Client: The site I have in mind features a phenylalanine on a helix of the phage gp6-like head-tail connector protein from Lacticaseibacillus saniviri. My binder is a nanobody, numbered sequentially along its chain rather than by an antibody scheme.

Target: MHITHSGEDEYLQDLLDQAQKAVGEITGDTVEGETLPPEFQELIFERARYAYNDQLEFFNENFRDALLSRALQNYKPGGDTDE

Starting nanobody: QVQLQESGGGLVQAGGSLRLSCAASGNTSRIIQMGWYRQAPGKERELVASILINGITNYADSVKGRFTISRDNAKNTVYLQMNSLKPEDTAVYYCAAIRNFGGSGAYLPERDVDYWGQGTQVTVSS

A model of the two together, with the target as the first chain:
């Protein structure tokens, strides 16, 4: 007899998947190779945690500097960058 | 409560391979992170690899490219495939798990581990 996978586990998986997509759209991070950049992975985890605790509306404010830092690191030269 | 049961340790020659397994039993819903720590004699316990419930993985630099962690969520079981083993990989390997988002980070933070296995000895002979 095996343990049946619960709907809560699917929900937790979905939160992490949604966080990866949402954070990546903000920061411009993409997957390279087998693992994610450490700062991207931490933001994914924290967004999922905020969503799990019904606090998602505060995530962007609380992580603004980290999100901006990643976005600036991933910004391609030749955009609308003041020189 | 959750019990973690490790298997697959043993003695192997340098360059060889082992596969560790860790099965979680009991009230296993919402185990969001699982993975492996190791402790060599006289050293501090260190993270080897971790995996989130959605498949995101992390590895210690010393094992990248040689070890692969995977997870079967239906069975709440995590596996560590260890290839190209070196004498410095000799240690007791401990399975660890965190339930819910009670922890403070994504890399199976040791201080937040809710459940530990008993440990399994891996010995790599030169």
């Amino acid at each position: 007899m095996h343990i049946t996978h619960s709907g809560e586990d699917e929900y937790l998986q979905d939160l992490l998947d949604q966080a990866q997509k949402a954070v990546g759209e903000i920061t411009g991070d993409t997957v390279e190779g087998e693992t994610l950049p450490p700062e991207f992975q931490e933001l994914i985890f924290e967004r999922a945690r905020y969503a799990y605790n019904d606090q998602l509306e505060f995530f962007n404010e609380n992580f603004r500097d980290a999100l901006l830092s990643r976005a600036l690191q991933n910004y391609k030269p030749g955009g609308d960058t003041d020189e | 409560q959750v019990q973690l049961q490790e298997s697959g340790g043993g003695l192997v020659q340098a360059g060889g391979s082992l596969r560790l397994s860790c099965a979680a039993s009991g009230n296993t819903s919402r185990i969001i992170q699982m993975g492996w720590y190791r402790q060599a004699p006289g050293k501090e316990r260190e993270l080897v690899a971790s995996i989130l419930i959605n498949g995101i993985t992390n590895y210690a630099d010393s094992v990248k490219g040689r070890f692969t962690i995977s997870r079967d969520n239906a069975k709440n079981t995590v596996y560590l495939q260890m290839n190209s083993l070196k004498p410095e990989d000799t240690a007791v390997y401990y399975c660890a798990a965190i339930r819910n988002f009670g922890g403070s980070g994504a890399y199976l933070p040791e201080r937040d581990v809710d459940y530990w296995g008993q440990g399994t000895q891996v010995t790599v002979s030169s």

Consultant: That is the target's F45, in a mostly helical site that mixes nonpolar side chains such as L12 and L16 with charged ones such as E8, D17 and R49. Every structure and effect here comes from prediction, with no binding measured. Mutations are always in the nanobody, and each candidate is compared with the baseline, the best design so far.

Client: What does F101L do in CDR3?

Consultant: It is predicted to diminish binding sharply. The nanobody's F101 lies against the target's L12, F45, A48, R49 and Y52, and its backbone hydrogen-bonds to R49. With leucine, no reliable binding arrangement emerges. Leucine is still hydrophobic, so the patch probably needs the breadth of a flat ring.

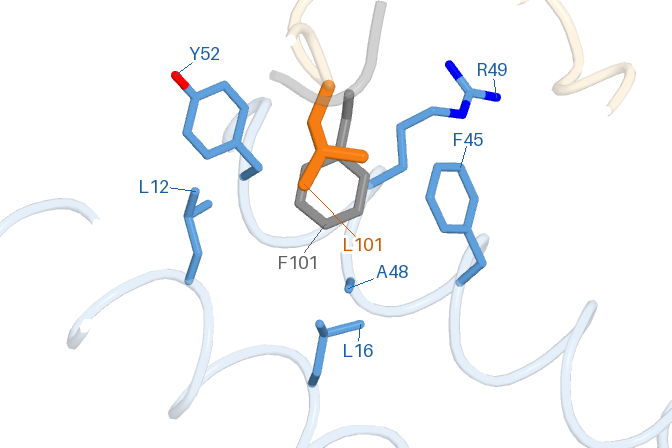
F101L beside target L12, F45, A48, R49 and Y52, with the old side chain gray, the new one orange and target residues blue. Dashes in these pictures mark polar contacts in a single prediction; the text counts only contacts that most of the models share.

Client: And R30K, in CDR1?

Consultant: This is predicted to boost binding, and it becomes the baseline. Like arginine, lysine rests against the target's E8 and L12 and keeps a backbone hydrogen bond to D9. It also forms a salt bridge with E8, which may explain the gain on this acidic stretch.

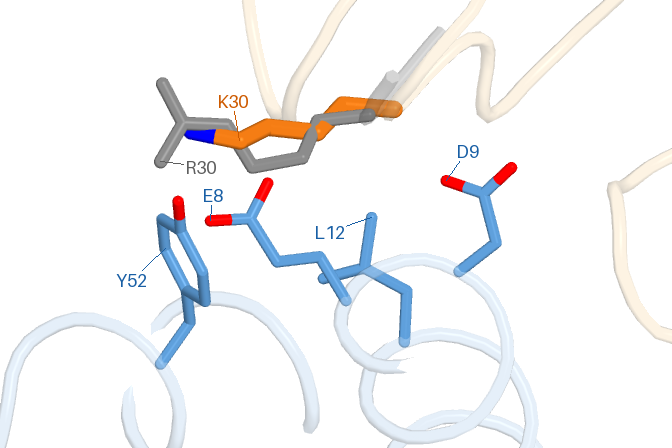
R30K with target E8, D9, L12 and Y52.

Client: How does S104R/Y107L fare in CDR3?

Consultant: The pair is predicted to boost binding, so both mutations join the baseline. Leucine keeps tyrosine's contacts with the target's P38 and Q41, and the nanobody's T57 gains a backbone hydrogen bond to Q41. Serine only grazed the target's E46 and R49, while arginine puts a positive charge near R49, normally unfavorable. Neither mutation can be credited alone.

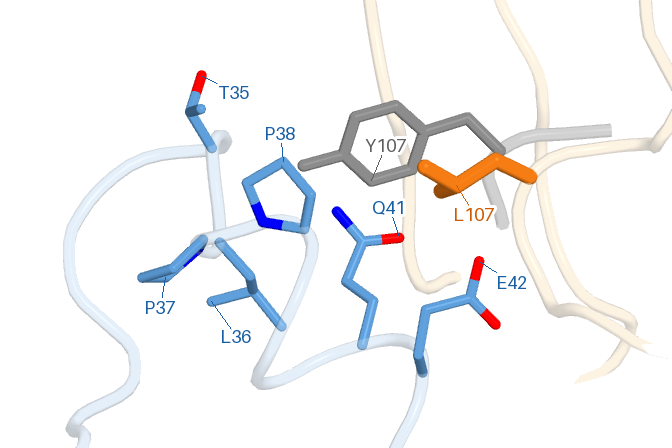
Y107L with target L36, P38, Q41 and E42.

Client: What about F101Y?

Consultant: A large drop in binding is predicted. In this baseline, the nanobody's F101 touches target F45, A48, R49 and Y52. Tyrosine keeps those and reaches L12, so the contacts don't explain the loss. Its hydroxyl may be costly to bury there.

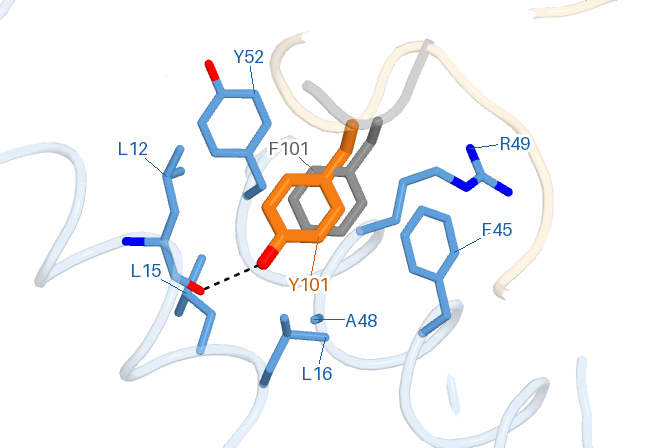
F101Y with target L12, F45, A48, R49 and Y52.

Client: What happens with I53N, in CDR2?

Consultant: It is predicted to diminish binding greatly. Isoleucine nestles against the target's D9, L12 and Q13, whereas the asparagine variant has no dependable placement. A polar amide is probably a poor cover for L12 and the carbon portions of its neighbors.

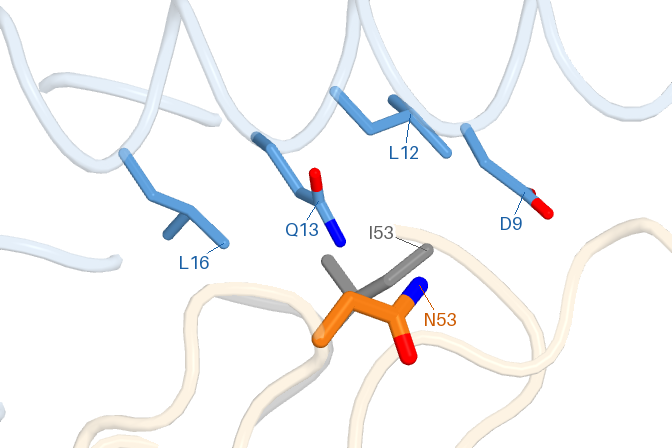
I53N with target D9, L12, Q13 and L16.

Client: And Q33T, in CDR1?

Consultant: That is predicted to diminish binding. Glutamine lies against the target's F45, which the shorter threonine hardly reaches. Length seems useful here, since even a polar side chain can pack against a ring.

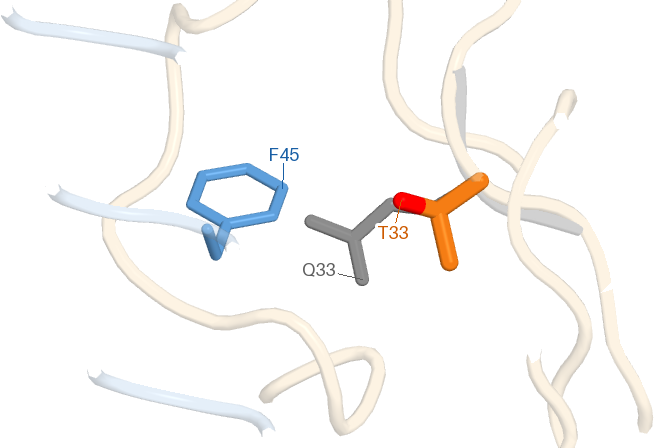
Q33T with target F45.

Client: How does K30R/A106P compare?

Consultant: Together they are predicted to diminish binding markedly. Arginine keeps lysine's contacts, including the salt bridge to target E8, so that bridge is not unique to lysine. In CDR3, alanine touches target Q41, E42 and F45 and hydrogen-bonds to E42 through its backbone. Proline, which lacks a backbone NH, holds no lasting contact. The nanobody's Q33 also leaves F45, while its N58 meets Q41. Proline is the likelier cause, though it isn't isolated.

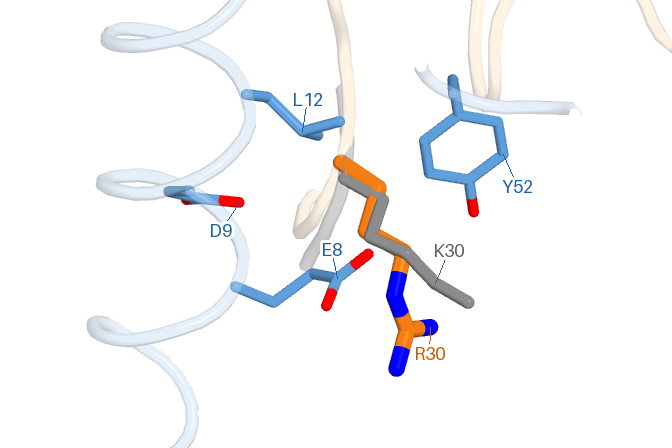
K30R with target E8, D9, L12 and Y52.

Client: What is the prediction for F101D?

Consultant: It is predicted to diminish binding severely. The ring's contacts with target F45, A48, R49 and Y52 give way to an uncertain docking. Aspartate could in principle pair with R49, but a small charged group seems unable to replace that nonpolar surface.

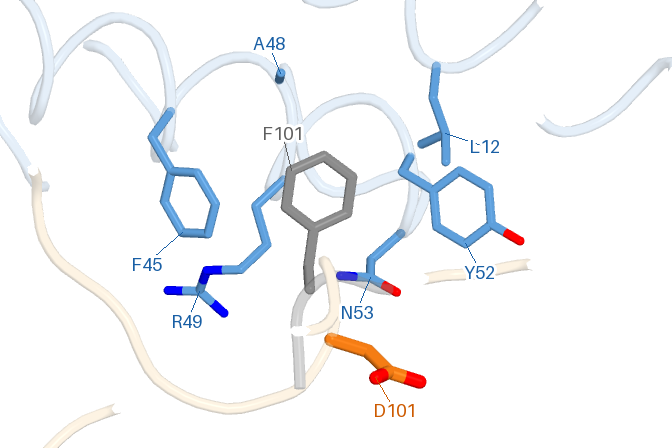
F101D with target F45, A48, R49 and Y52.

Client: And N54G, in CDR2?

Consultant: Predicted binding falls steeply. Asparagine sits against the target's Q13 and L16 and hydrogen-bonds to D17, while glycine merely brushes them. The nanobody's L52 gains contact with F45, but that apparently cannot make up for the missing side chain.

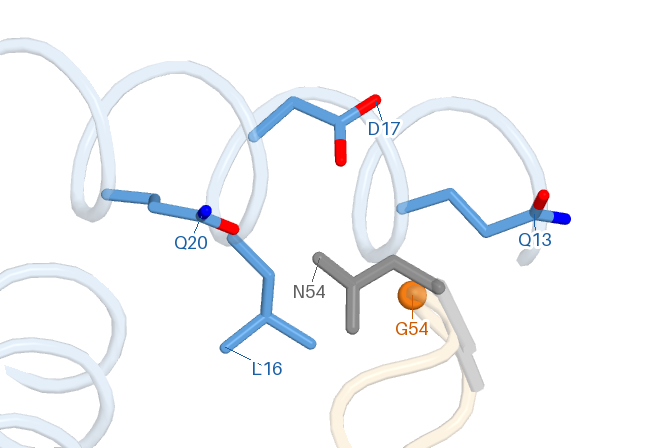
N54G with target Q13, L16 and D17.

Client: What comes of I53K/F101K?

Consultant: This candidate is predicted to diminish binding heavily. Isoleucine's packing around target L12 and phenylalanine's around F45 are replaced by no credible complex. Both mutations put charge where nonpolar groups sat, and lysine at 101 might also repel target R49, but their shares can't be separated.

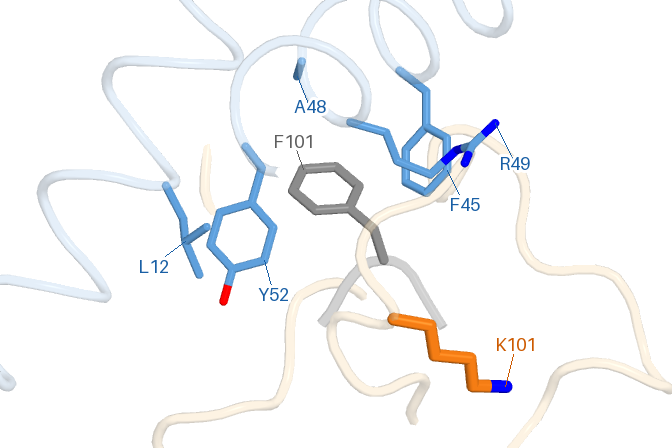
F101K, laid onto the earlier design's pose, with target F45, A48, R49 and Y52.

Client: What does A106G do?

Consultant: Predicted binding is essentially unchanged, and the baseline keeps alanine. Glycine gives up the packing on target Q41, E42 and F45 and moves its backbone hydrogen bond from E42 to Q41. The nanobody's T57 loses its bond to Q41, but its G105 bonds to target E46, its L52 meets F45 and its F101 meets L12. These shifts plausibly balance out.

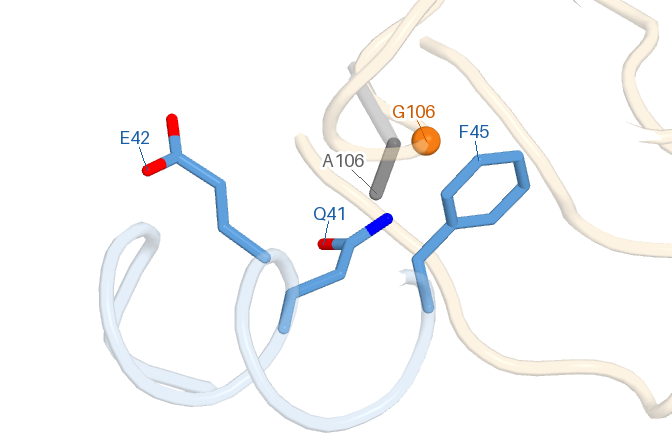
A106G with target Q41, E42 and F45.

Client: And I53T/N54L?

Consultant: They are predicted to diminish binding by a wide margin. The original pair covers target D9, L12, Q13 and L16 and bonds to D17, while the variant finds no convincing fit. Threonine offers less nonpolar surface and leucine's side chain cannot hydrogen-bond, so either could be responsible.

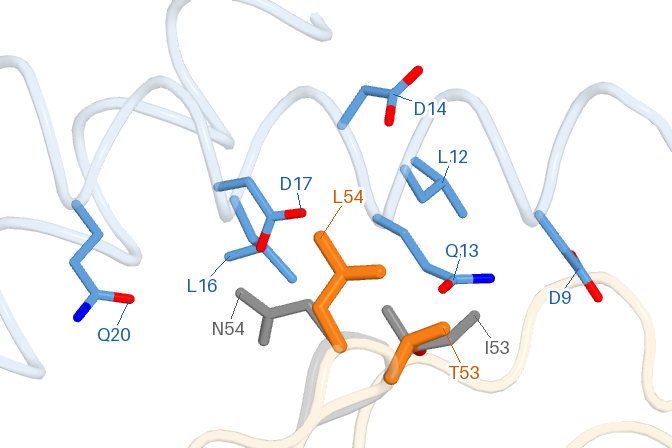
I53T/N54L, laid onto the earlier design's pose, with target L12, Q13, L16 and D17.

Client: How about A106L?

Consultant: It is predicted to diminish binding strongly. Leucine loses alanine's place against target Q41, E42 and F45 and only skims P38. The nanobody's T57 loses its bond to Q41, although its I56 gains target Q20 and its F101 gains L12. Since glycine is tolerated, the space is probably too tight for leucine.

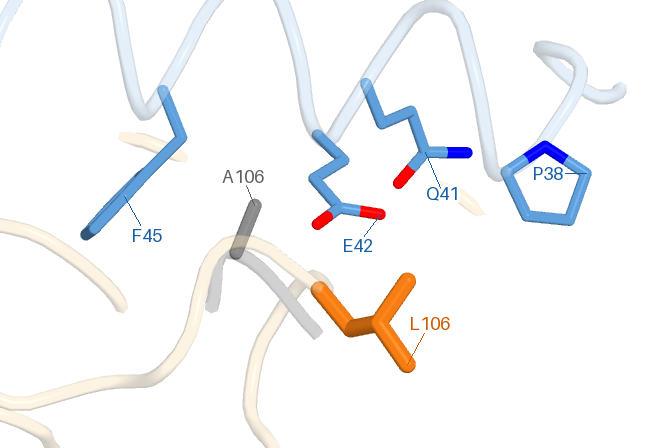
A106L with target P38, Q41, E42 and F45.

Client: What follows from N54T?

Consultant: A large loss of binding is predicted. Threonine keeps target L16 but drops Q13 and the hydrogen bond to D17. The nanobody's L52 and I53 also slip off target L16 and L12, respectively, while its F101 picks up L16. Polarity alone seems insufficient without asparagine's reach and geometry.

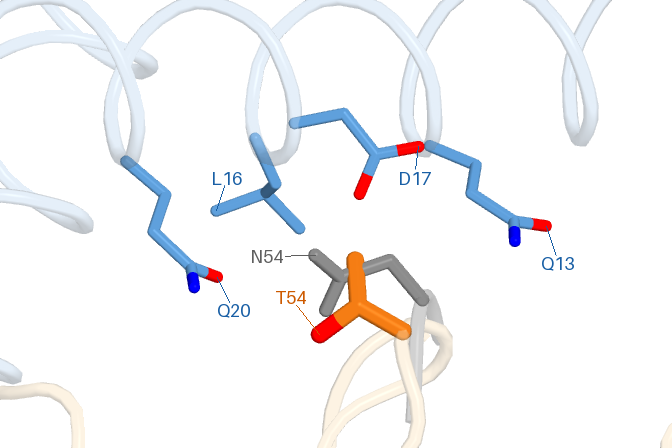
N54T with target Q13, L16 and D17.

Client: And R104Q?

Consultant: It is predicted to leave binding about level, so arginine stays. Glutamine removes the like charge near target R49 but makes no persistent contact, while the nanobody's Y59 gains target T35. This suggests the earlier gain from S104R/Y107L doesn't depend on a positive charge at 104.

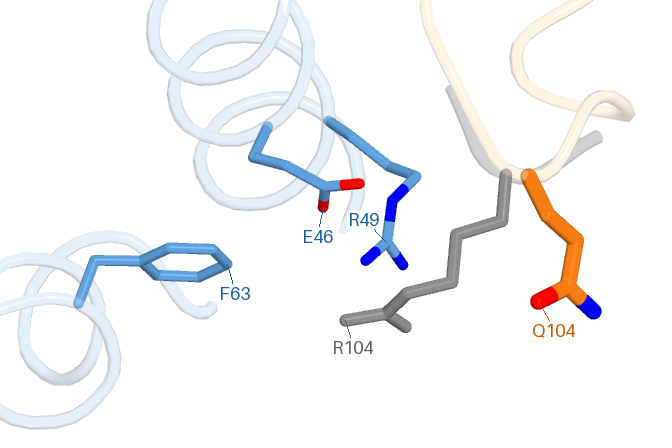
R104Q with target E46, R49 and F63.

Client: What about S29T/A106V?

Consultant: The combination is predicted to diminish binding. In CDR1, serine grazes target D9, and threonine is just as marginal beside E8 and D9. Valine at 106 keeps target Q41 and F45 but loses E42 and its backbone bond, and the nanobody's T57 lets go of Q41. That fits crowding at 106, though S29T may contribute.

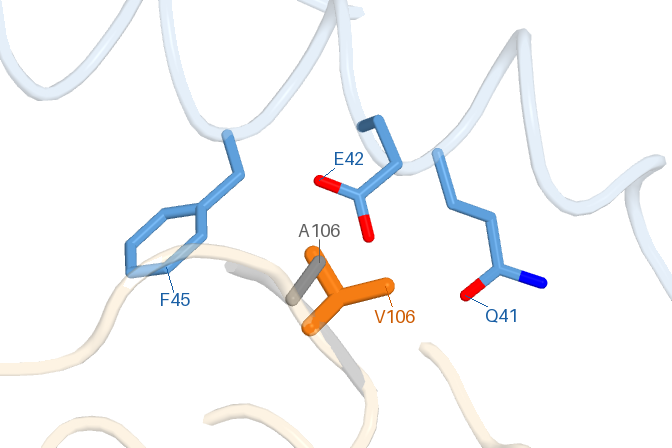
A106V with target Q41, E42 and F45.

Client: How does I56N/L107V do?

Consultant: It is predicted to diminish binding drastically. Isoleucine in CDR2 fits against target L36, Q41 and I44, and leucine against P38 and Q41, but the variant has no trustworthy pose. Adding polarity at one position and shortening the other may both weaken this largely nonpolar packing.

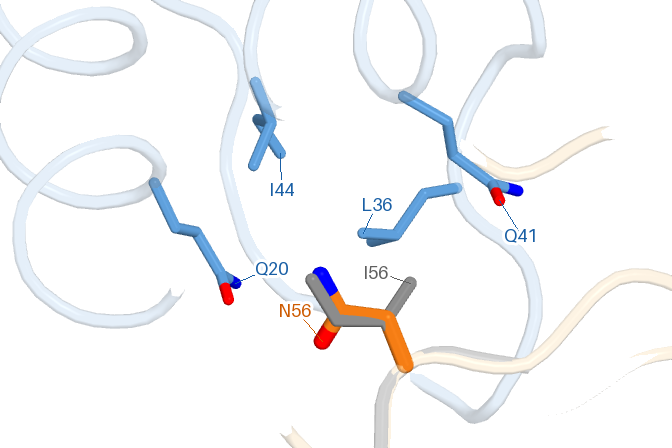
I56N, laid onto the earlier design's pose, with target L36, Q41 and I44.

Client: And I53L/F101M?

Consultant: Predicted binding is much diminished. Leucine keeps target D9 and L12 but loses Q13, while methionine touches the same target residues as phenylalanine. Such similar contacts hardly explain the size of the drop. Shape may matter beyond hydrophobicity, at either position or both.

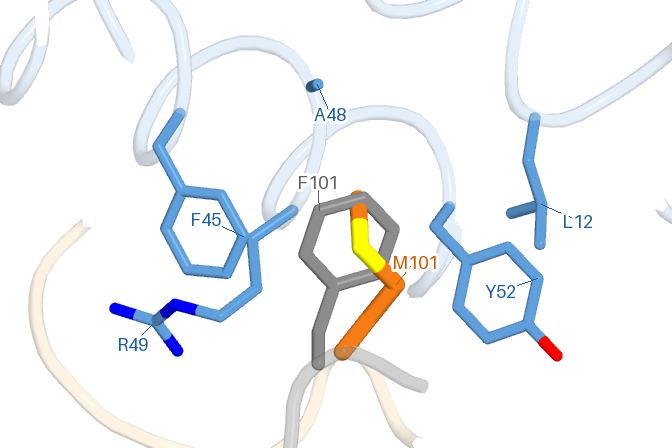
F101M with target F45, A48, R49 and Y52.

Client: What does L107W do?

Consultant: It is predicted to diminish binding. Leucine touches both P38 and Q41 on the target, while tryptophan keeps only P38. Tyrosine reached both, so the trouble is probably tryptophan's greater bulk rather than aromaticity.

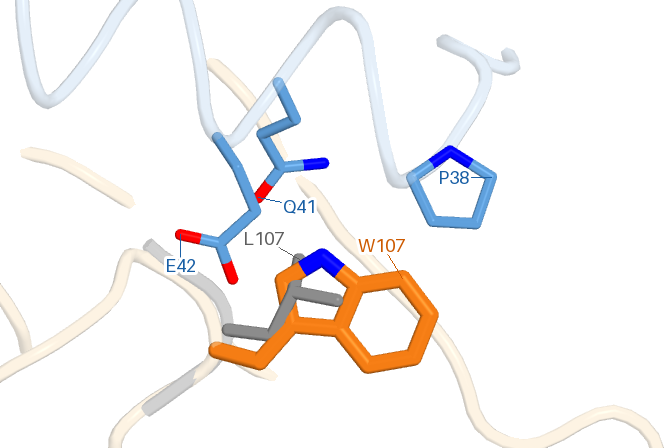
L107W with target P38, Q41 and E42.

Client: Which design comes out best overall?

Consultant: The one carrying R30K/S104R/Y107L. It is predicted to boost binding greatly over the starting nanobody, with a confidently modelled interface.

Final nanobody: QVQLQESGGGLVQAGGSLRLSCAASGNTSKIIQMGWYRQAPGKERELVASILINGITNYADSVKGRFTISRDNAKNTVYLQMNSLKPEDTAVYYCAAIRNFGGRGALLPERDVDYWGQGTQVTVSS

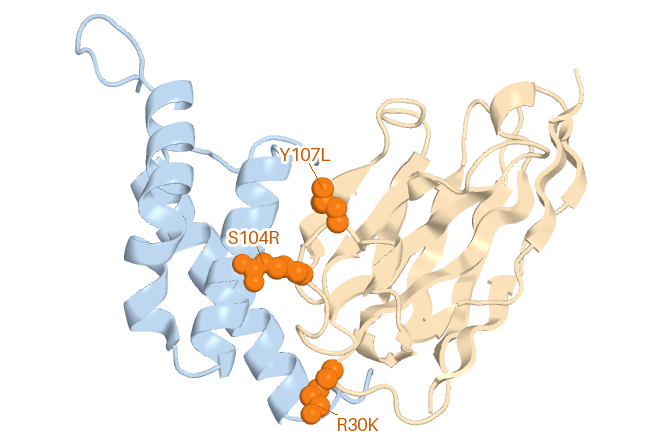
The whole final complex, with the target pale blue, the nanobody pale orange and side chains that differ from the start as orange spheres.

Client: So what does this target want from a binder?

Consultant: The predictions favor phenylalanine at nanobody position 101, against target F45, A48, R49 and Y52, with Q33 also reaching F45. In CDR2 they favor isoleucine at 53 over target L12 and asparagine at 54 bonding to D17. Isoleucine at 56, against target L36 and I44, looks worth keeping, though it is only changed in a pair. Lysine at 30 suits target E8, leucine at 107 suits P38 and Q41, and position 106 should stay as small as alanine or glycine. Position 104 accepts arginine or glutamine.

They disfavor polar or charged replacements in the nonpolar patches, shorter side chains at 33 and 54, bulk or probably proline at 106, and tryptophan at 107. Even conservative swaps at 101 are predicted to cost much binding, so matching shape appears to matter as much as matching chemistry.